Q: What are the two sequences?

A: The target is a bacterial DUF1376 domain-containing protein: MFRMDRFYLEAIVTLSAYLEYMKLDPQETELMGKWIVENGQTRADPICERIKWLTAHHLIKISISKQWGAWETLFQDPDDGRYWEQMYPQSERHGGGPPTLKHLSREQAKAKYGSDIE

The starting design is an 80-residue minibinder: MNLNEPGPLRLYLWKEDGIYYIELEIAEGNTIGSEETRDARIALEALKEYAEIFLKIAGPSEEINETIEKMIKALEAEIQ

Backbone model:
């Protein structure tokens, strides 16, 4: 019974409102990206897009893992100084799987990434 | 990027040839999320997620909430 209806919702927003959504909330500790698979095709979910924006445009790259290289990369949020690790928990999949961005305490970051930590 | 420049935030839901499409975009051509599926349950999950993002960015309003509820009910009817 669902007609061929098309629903359309619009609001006029500022780029600052969009960026506030994209930036990390003080209460967040983990962003788990997901790939949506339909008919053999894979699309990144909104969390993947948010991680991509964060790592490319907002977070400051500090170091990469000696053991795994860029598969585990440490970032620091310039807004509040918190450390964040990008990793690929499903790395066995072709393409490395979707990314995850996880908060690390300063002590955790220092233990894993060494002397580059304040 | 221009932090003070206004732009459209848009949420779409439509069905064509048995396929549900849900899309959330900002400033024409910048997709925040997109879902294409024949499964109404997957479509409903995507719609709820994208509507929540829409409300976080745009803020709530009576008209926005009414439209979102209509979209949700339309998909729920497909599942029932």
């Amino acid at each position: 019974m669902f007609r061929m209806d098309r629903f359309y919702l619009e609001a006029i927003v500022t780029l600052s409102a969009y960026l506030e959504y994209m930036k990390l909330d003080p209460q967040e500790t983990e962003l788990m990206g997901k790939w949506i698979v339909e008919n053999g095709q894979t699309r990144a979910d909104p969390i993947c897009e948010r991680i991509k924006w964060l790592t490319a445009h907002h977070l400051i790259k500090i170091s990469i893992s000696k053991q795994w290289g860029a598969w585990e990369t440490l970032f620091q949020d310039p807004d509040d100084g918190r450390y964040w690790e990008q990793m690929y928990p499903q790395s066995e999949r072709h393409g490395g799987g979707p990314p995850t961005l996880k908060h690390l305490s300063r002590e955790q970051a220092k233990a894993k990434y060494g002397s580059d930590i304040e | 990027m221009n932090l003070n420049e206004p732009g459209p935030l848009r949420l779409y839901l439509w069905k064509e040839d048995g396929i549900y499409y849900i899309e959330l975009e900002i400033a024409e051509g910048n997709t925040i999320g997109s879902e294409e599926t024949r499964d109404a349950r997957i479509a409903l999950e995507a719609l709820k997620e994208y509507a929540e993002i829409f409300l976080k960015i745009a803020g709530p309003s009576e008209e926005i909430n009414e439209t979102i509820e209509k979209m949700i009910k339309a998909l729920e009817a497909e599942i029932q």

All structures and binding outcomes here come from computation, not measurement.

Q: Where does the binder sit?

A: Its first strand pairs with the target strand running from Met4 to Thr14. Its helices cover target Phe7, Leu9, Ala11 and Val13 and reach the helical residues Tyr18, Tyr21 and Pro46. Each design makes substitutions in the parent, the best binder so far.

Q: Is predicted binding enhanced by tyrosine in place of Leu3 and leucine in place of Met71?

A: No, diminished. In the binder's opening loop, Leu3 makes a backbone hydrogen bond with target Ser16, while tyrosine finds no steady contact. Helical position 71 still packs on target Phe7, but binder Leu13 and Ala74 lose that ring. Either substitution could be responsible.

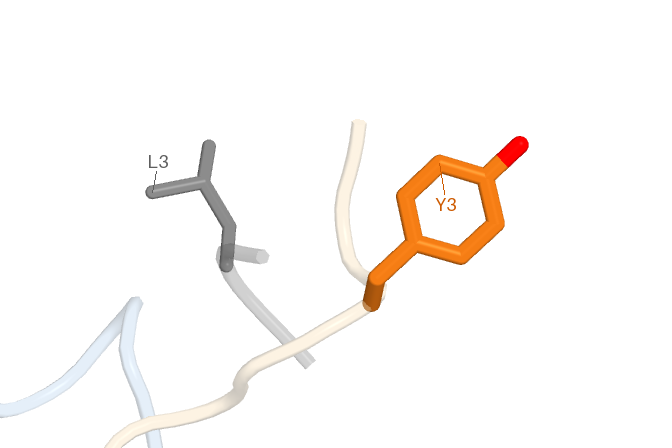
Tyrosine (orange) in place of Leu3 (gray), with the old binder laid onto the new pose and no target residue (blue in these close-ups) near enough to draw. Throughout, dashed lines are the polar contacts of just the one model drawn; some don't hold up in repeat predictions, and the text doesn't count them.

Q: Good or bad for predicted binding: isoleucine in place of Glu49 and serine in place of Tyr50?

A: Bad. Both original residues rest on target Pro46 from the first helix. Isoleucine keeps that contact and removes a negative charge near target Asp45, but the small serine loses touch. Lost aromatic packing may be the cost, though hydrogen-bond and ionic links to target Arg43 also disappear.

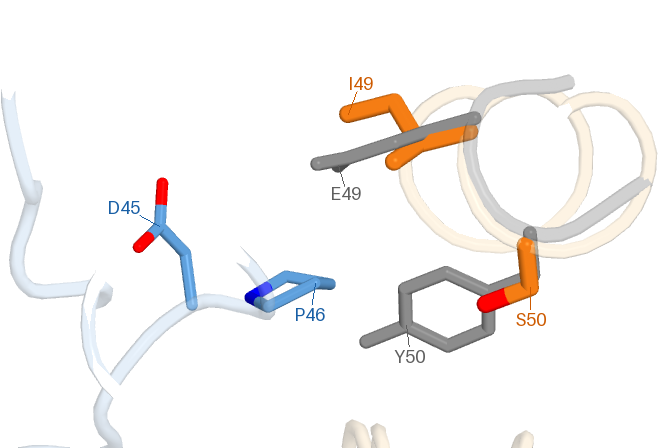
Isoleucine in place of Glu49 and serine in place of Tyr50, with target Asp45 and Pro46.

Q: Alanine in place of Leu11 and histidine in place of Glu78: predicted gain, loss, or wash?

A: Wash, so the parent stays. Alanine preserves the first strand's backbone hydrogen bond and packing with target Leu9. In the second helix, histidine settles against target Met4, where glutamate only grazes target Phe2.

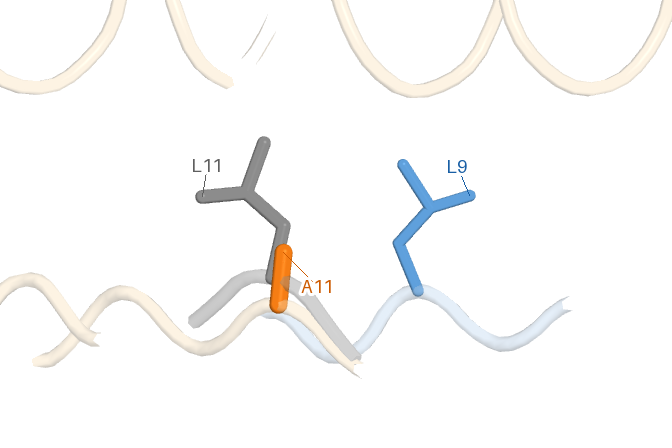
Alanine in place of Leu11, with target Leu9.

Q: Say what phenylalanine in place of Ala58 and tryptophan in place of Ala74 do to the modelled interaction.

A: Nothing notable; it holds. Phenylalanine firms up a glancing contact with target Ala11 and Val13. Tryptophan keeps alanine's contact with target Phe7 and adds packing and hydrogen bonds along target Arg3 to Asp5. These extra contacts from the helices bring no clear benefit.

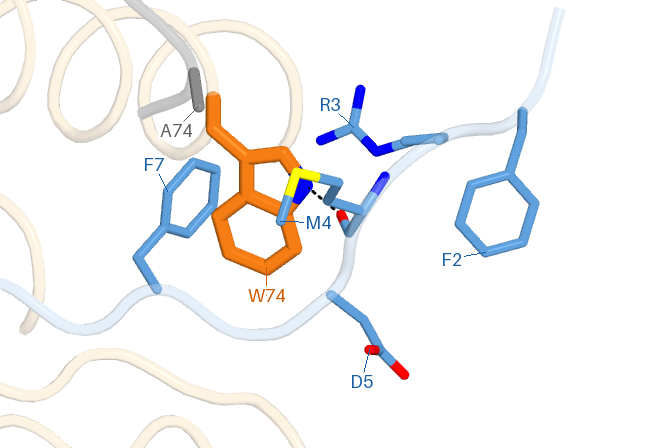
Tryptophan in place of Ala74, with target Phe2, Arg3, Met4, Asp5 and Phe7.

Q: Do lysine in place of Glu5 and glutamate in place of Leu11 enhance predicted binding?

A: No, it is greatly diminished, and the binder cannot be placed reliably. In the parent, loop residue Glu5 only skims target Val13 to Leu15, while Leu11 lies against target Leu9. Since alanine is tolerated at 11, burying a charge there is a plausible cause, but the lysine may contribute.

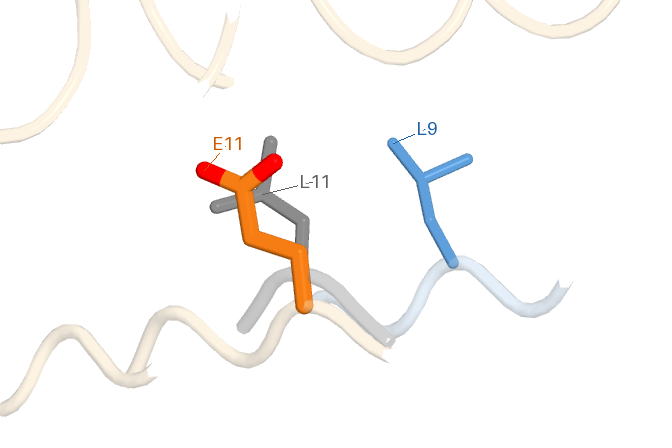
Glutamate in place of Leu11, with target Leu9.

Q: Are alanine in place of Leu3 and methionine in place of Ile57 good or bad for predicted binding?

A: Bad. Alanine loses the backbone bond to target Ser16. From the first helix, Ile57 fits among target Val13, Ala17, Tyr18 and Tyr21, whereas methionine keeps only the tyrosines. A branched side chain may fill this hydrophobic patch better, though the two effects cannot be separated.

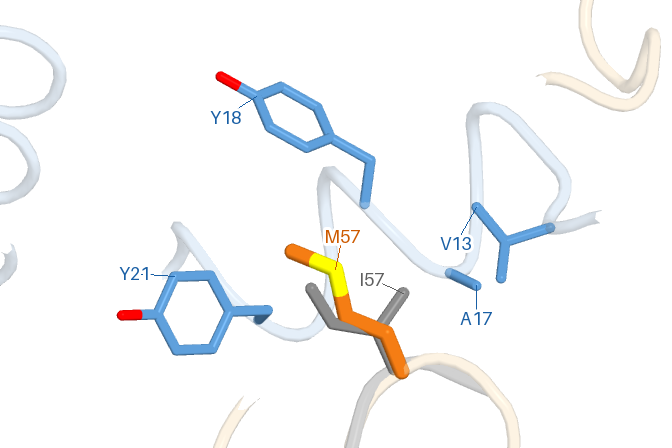
Methionine in place of Ile57, with target Val13, Ala17, Tyr18 and Tyr21.

Q: Proline in place of Leu3 and alanine in place of Pro8: gain, loss, or wash in the prediction?

A: Wash. Proline retains the backbone bond to target Ser16, and alanine, in the first strand, still touches target Glu10. Neither original side chain seems essential.

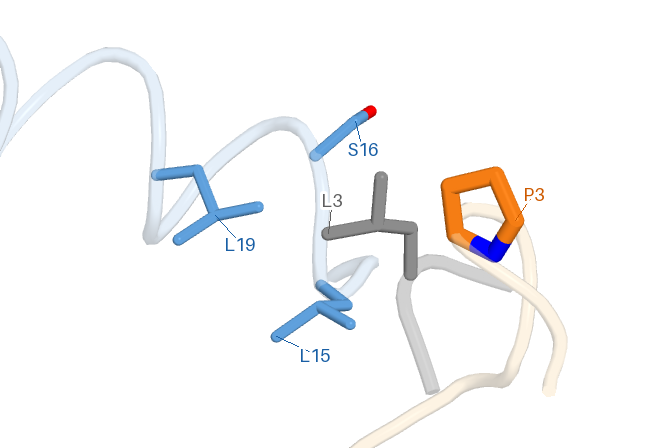
Proline in place of Leu3, with target Leu15, Ser16 and Leu19.

Q: What do phenylalanine in place of Asp17 and asparagine in place of Ala74 do to the modelled interaction?

A: It holds. Loop position 17 makes no lasting target contact with either side chain. Asparagine lies against target Phe7 as alanine does, suggesting that position 74 accepts polarity as well as bulk.

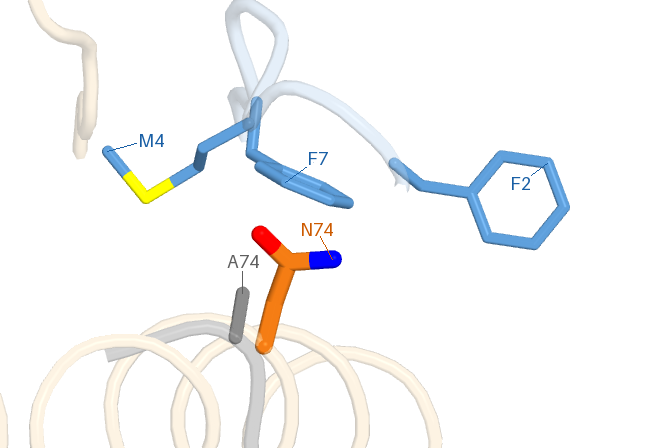
Asparagine in place of Ala74, with target Phe2, Met4 and Phe7.

Q: Is predicted binding enhanced by glutamine in place of both Leu13 and Asp17?

A: No, essentially unaltered. At strand position 13, glutamine keeps leucine's backbone bond and packing with target Phe7, probably using its nonpolar stem. Position 17 again stays clear of the target.

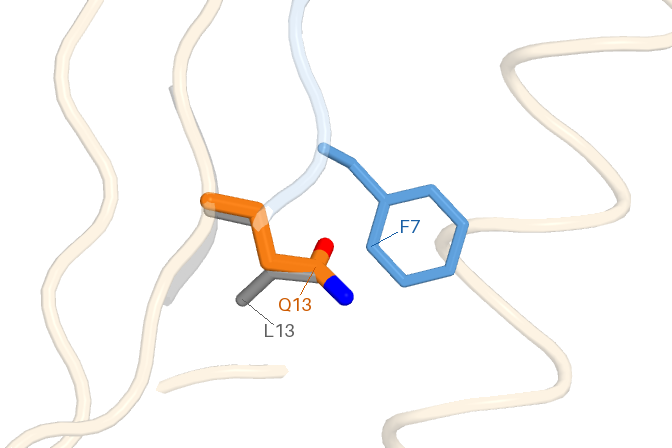
Glutamine in place of Leu13, with target Phe7.

Q: Good or bad for predicted binding: tyrosine in place of Arg10 and aspartate in place of Glu16?

A: Neither. Tyrosine gives up arginine's salt bridge with target Glu10 and hydrogen bond to target Tyr8, but still packs on both, so those polar links look dispensable. Farther along the strand, aspartate loses only a faint contact with target Arg6.

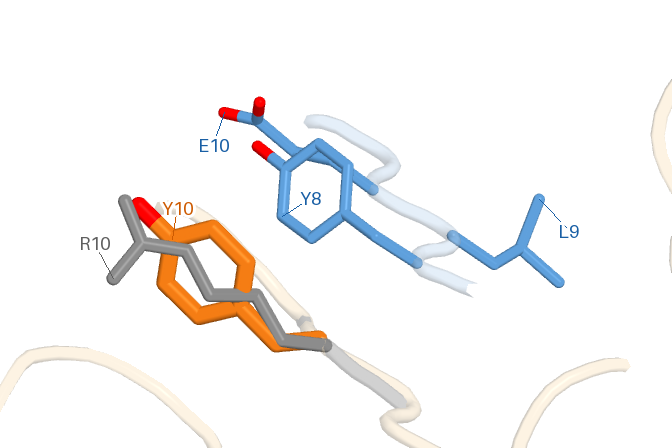
Tyrosine in place of Arg10, with target Tyr8, Leu9 and Glu10.

Q: Valine in place of Leu3 and tryptophan in place of Asp17: predicted gain, loss, or wash?

A: Wash. Tryptophan finds no partner, and valine merely brushes target Thr14 to Ser16, without leucine's backbone bond. Losing that bond is therefore unlikely to explain the earlier setbacks by itself.

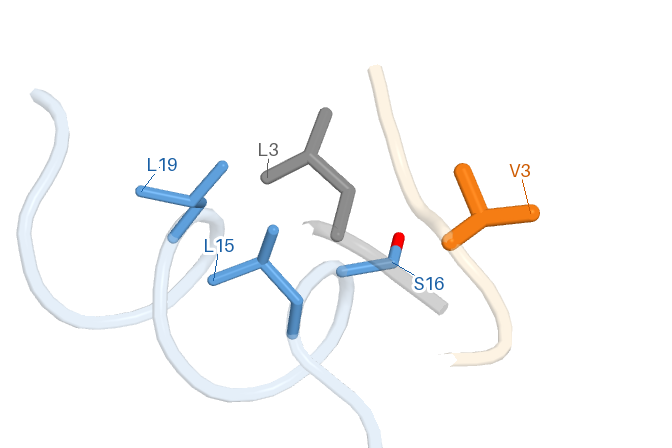
Valine in place of Leu3, with target Leu15, Ser16 and Leu19.

Q: Say what glutamine in place of Leu9 and arginine in place of Glu49 do to the modelled interaction.

A: They loosen it. Glutamine keeps the strand's backbone bond to target Ala11 and contact with target Val13, but puts a polar group against a hydrophobic surface. Arginine leaves target Pro46 and forms no salt bridge with target Asp45. Either could account for the loss.

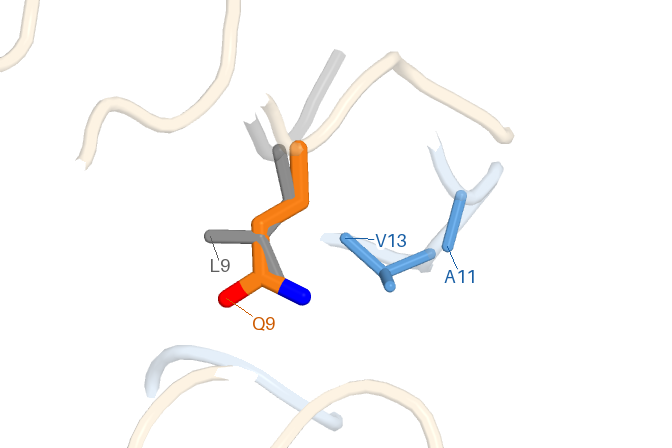
Glutamine in place of Leu9, with target Ala11 and Val13.

Q: Do tryptophan in place of Arg10 and phenylalanine in place of Tyr12 enhance predicted binding?

A: No, it is essentially unaltered. Tryptophan loses the salt bridge but packs on target Tyr8 and Glu10 and hydrogen-bonds to the former. Phenylalanine also rests on that tyrosine, so the hydroxyl of binder Tyr12 appears unnecessary.

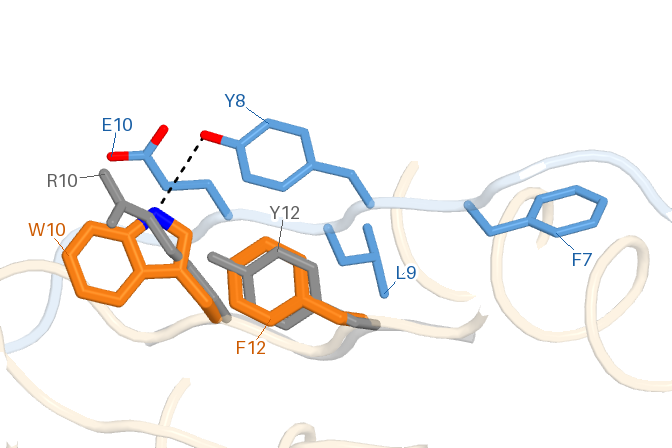
Tryptophan in place of Arg10 and phenylalanine in place of Tyr12, with target Phe7 to Glu10.

Q: Are valine in place of Leu13 and histidine in place of Arg38 good or bad for predicted binding?

A: Neither. The shorter valine stops packing on target Phe7 but keeps the backbone bond, which may matter more. Loop position 38 goes from a faint contact with target Glu38 to a hydrogen bond through its backbone.

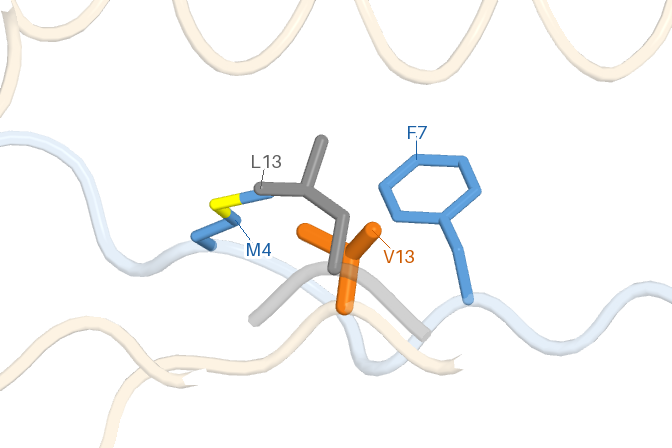
Valine in place of Leu13, with target Met4 and Phe7.

Q: Glutamine in place of Arg10 and asparagine in place of Ile68: gain, loss, or wash in the prediction?

A: Loss. Glutamine packs on and hydrogen-bonds to target Tyr8 and Glu10. In the second helix, polar asparagine hardly reaches target Leu9, which isoleucine covers. Since position 10 tolerates losing its salt bridge, weaker hydrophobic packing at 68 is the likelier cause.

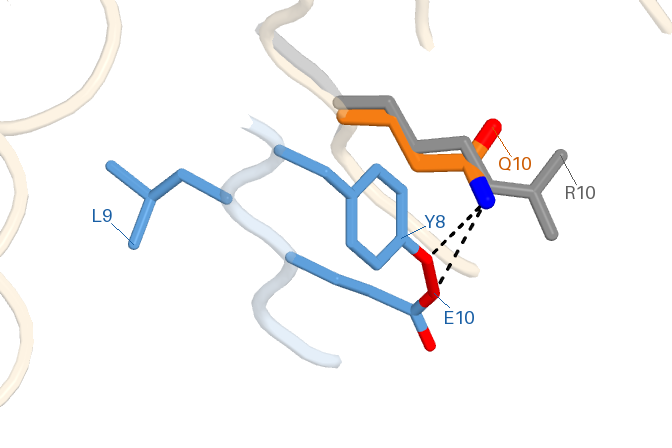
Glutamine in place of Arg10, with target Tyr8, Leu9 and Glu10.

Q: What do glutamate in place of Trp14 and leucine in place of Ile32 do to the modelled interaction?

A: They tighten it, and this design becomes the parent. Glutamate keeps tryptophan's contact with target Arg6 and offers a complementary charge, while neighbouring binder Lys15 gains a backbone bond with target Asp5. In the third strand, leucine trades packing on target Tyr18 for light contacts around it, including target Met22 and Pro46. Longer strand pairing may help, but neither substitution is tested alone.

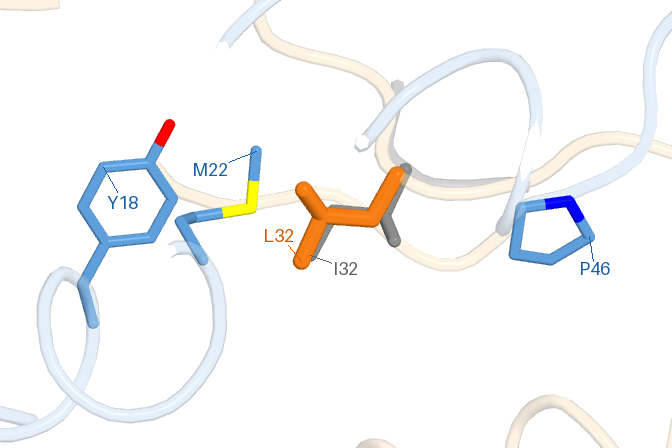
Leucine in place of Ile32, with target Tyr18, Met22 and Pro46.

Q: Is predicted binding enhanced by arginine in place of Glu49 and leucine in place of Phe54?

A: No, greatly diminished. Arginine keeps the contact with target Pro46 this time. From the first helix, Phe54 spans target Leu9, Glu10 and Ala11, but leucine reaches only the first. The missing ring probably matters, although every design replacing Glu49 also fares worse.

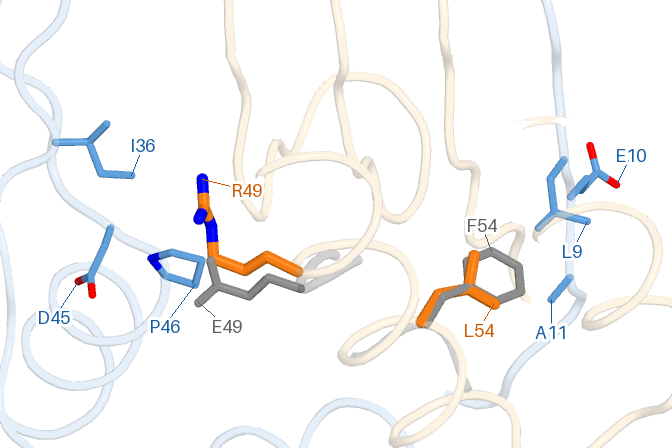
Leucine in place of Phe54 and arginine in place of Glu49, with target Leu9 to Ala11, Ile36, Asp45 and Pro46.

Q: Good or bad for predicted binding: leucine in place of Gly7 and alanine in place of Pro8?

A: Good, by a large margin, and both are kept. At the start of the first strand, leucine preserves glycine's backbone bond with target Val13 and adds hydrophobic packing on target Leu15 and Tyr18. Alanine's hold on target Glu10 is lighter than proline's. As alanine appeared earlier without benefit, leucine is the likelier source of the gain.

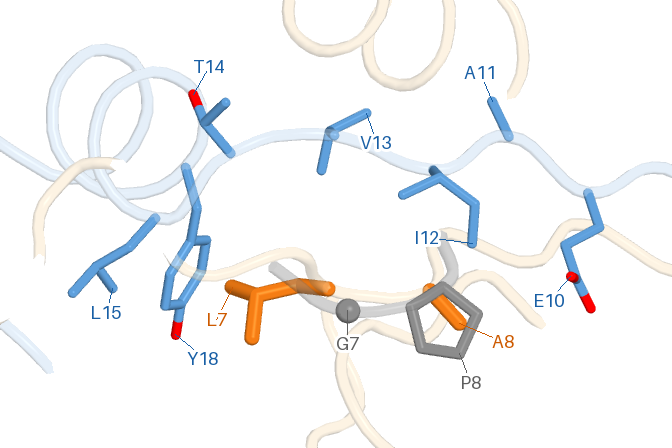
Leucine in place of Gly7 and alanine in place of Pro8, with target Glu10 to Leu15 and Tyr18.

Q: Which design is best overall?

A: That one, which carries Leu7, Ala8, Glu14 and Leu32 and is predicted to bind far better than the start: MNLNEPLALRLYLEKEDGIYYIELEIAEGNTLGSEETRDARIALEALKEYAEIFLKIAGPSEEINETIEKMIKALEAEIQ

In its confidently modelled interface, Glu14 forms a salt bridge with target Arg6, and Leu32 packs on target Met22.

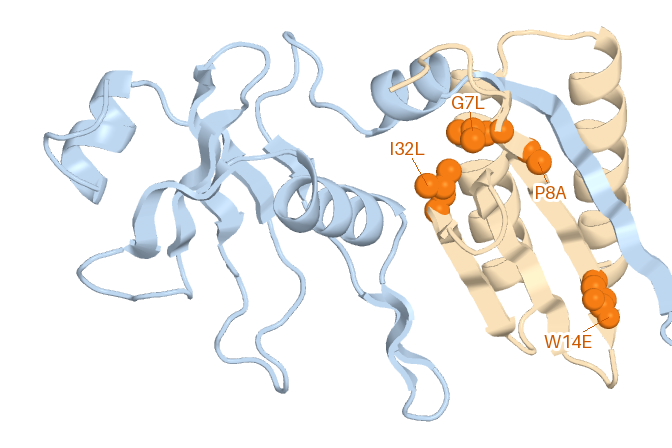
The final complex, with the target pale blue, the binder pale orange and the substituted side chains as orange spheres.

Q: What does this target want from a binder?

A: The predictions favor backbone pairing along target Asp5 to Val13, backed by hydrophobic cover. That means leucine at binder position 7 against target Leu15 and Tyr18, an aromatic ring at 54 over target Leu9 to Ala11, and branched nonpolar residues at 57 and 68 against target Val13 and Leu9. They also favor keeping Glu49 and Tyr50 on target Pro46, and glutamate at 14 facing target Arg6.

Binder positions 10, 13, 17 and 74 tolerate variety, without clear gain. The substitutions to avoid appear to be a charge at 11, polar residues at 9 or 68, and smaller side chains at 50 or 54, though each of these is inferred from paired changes.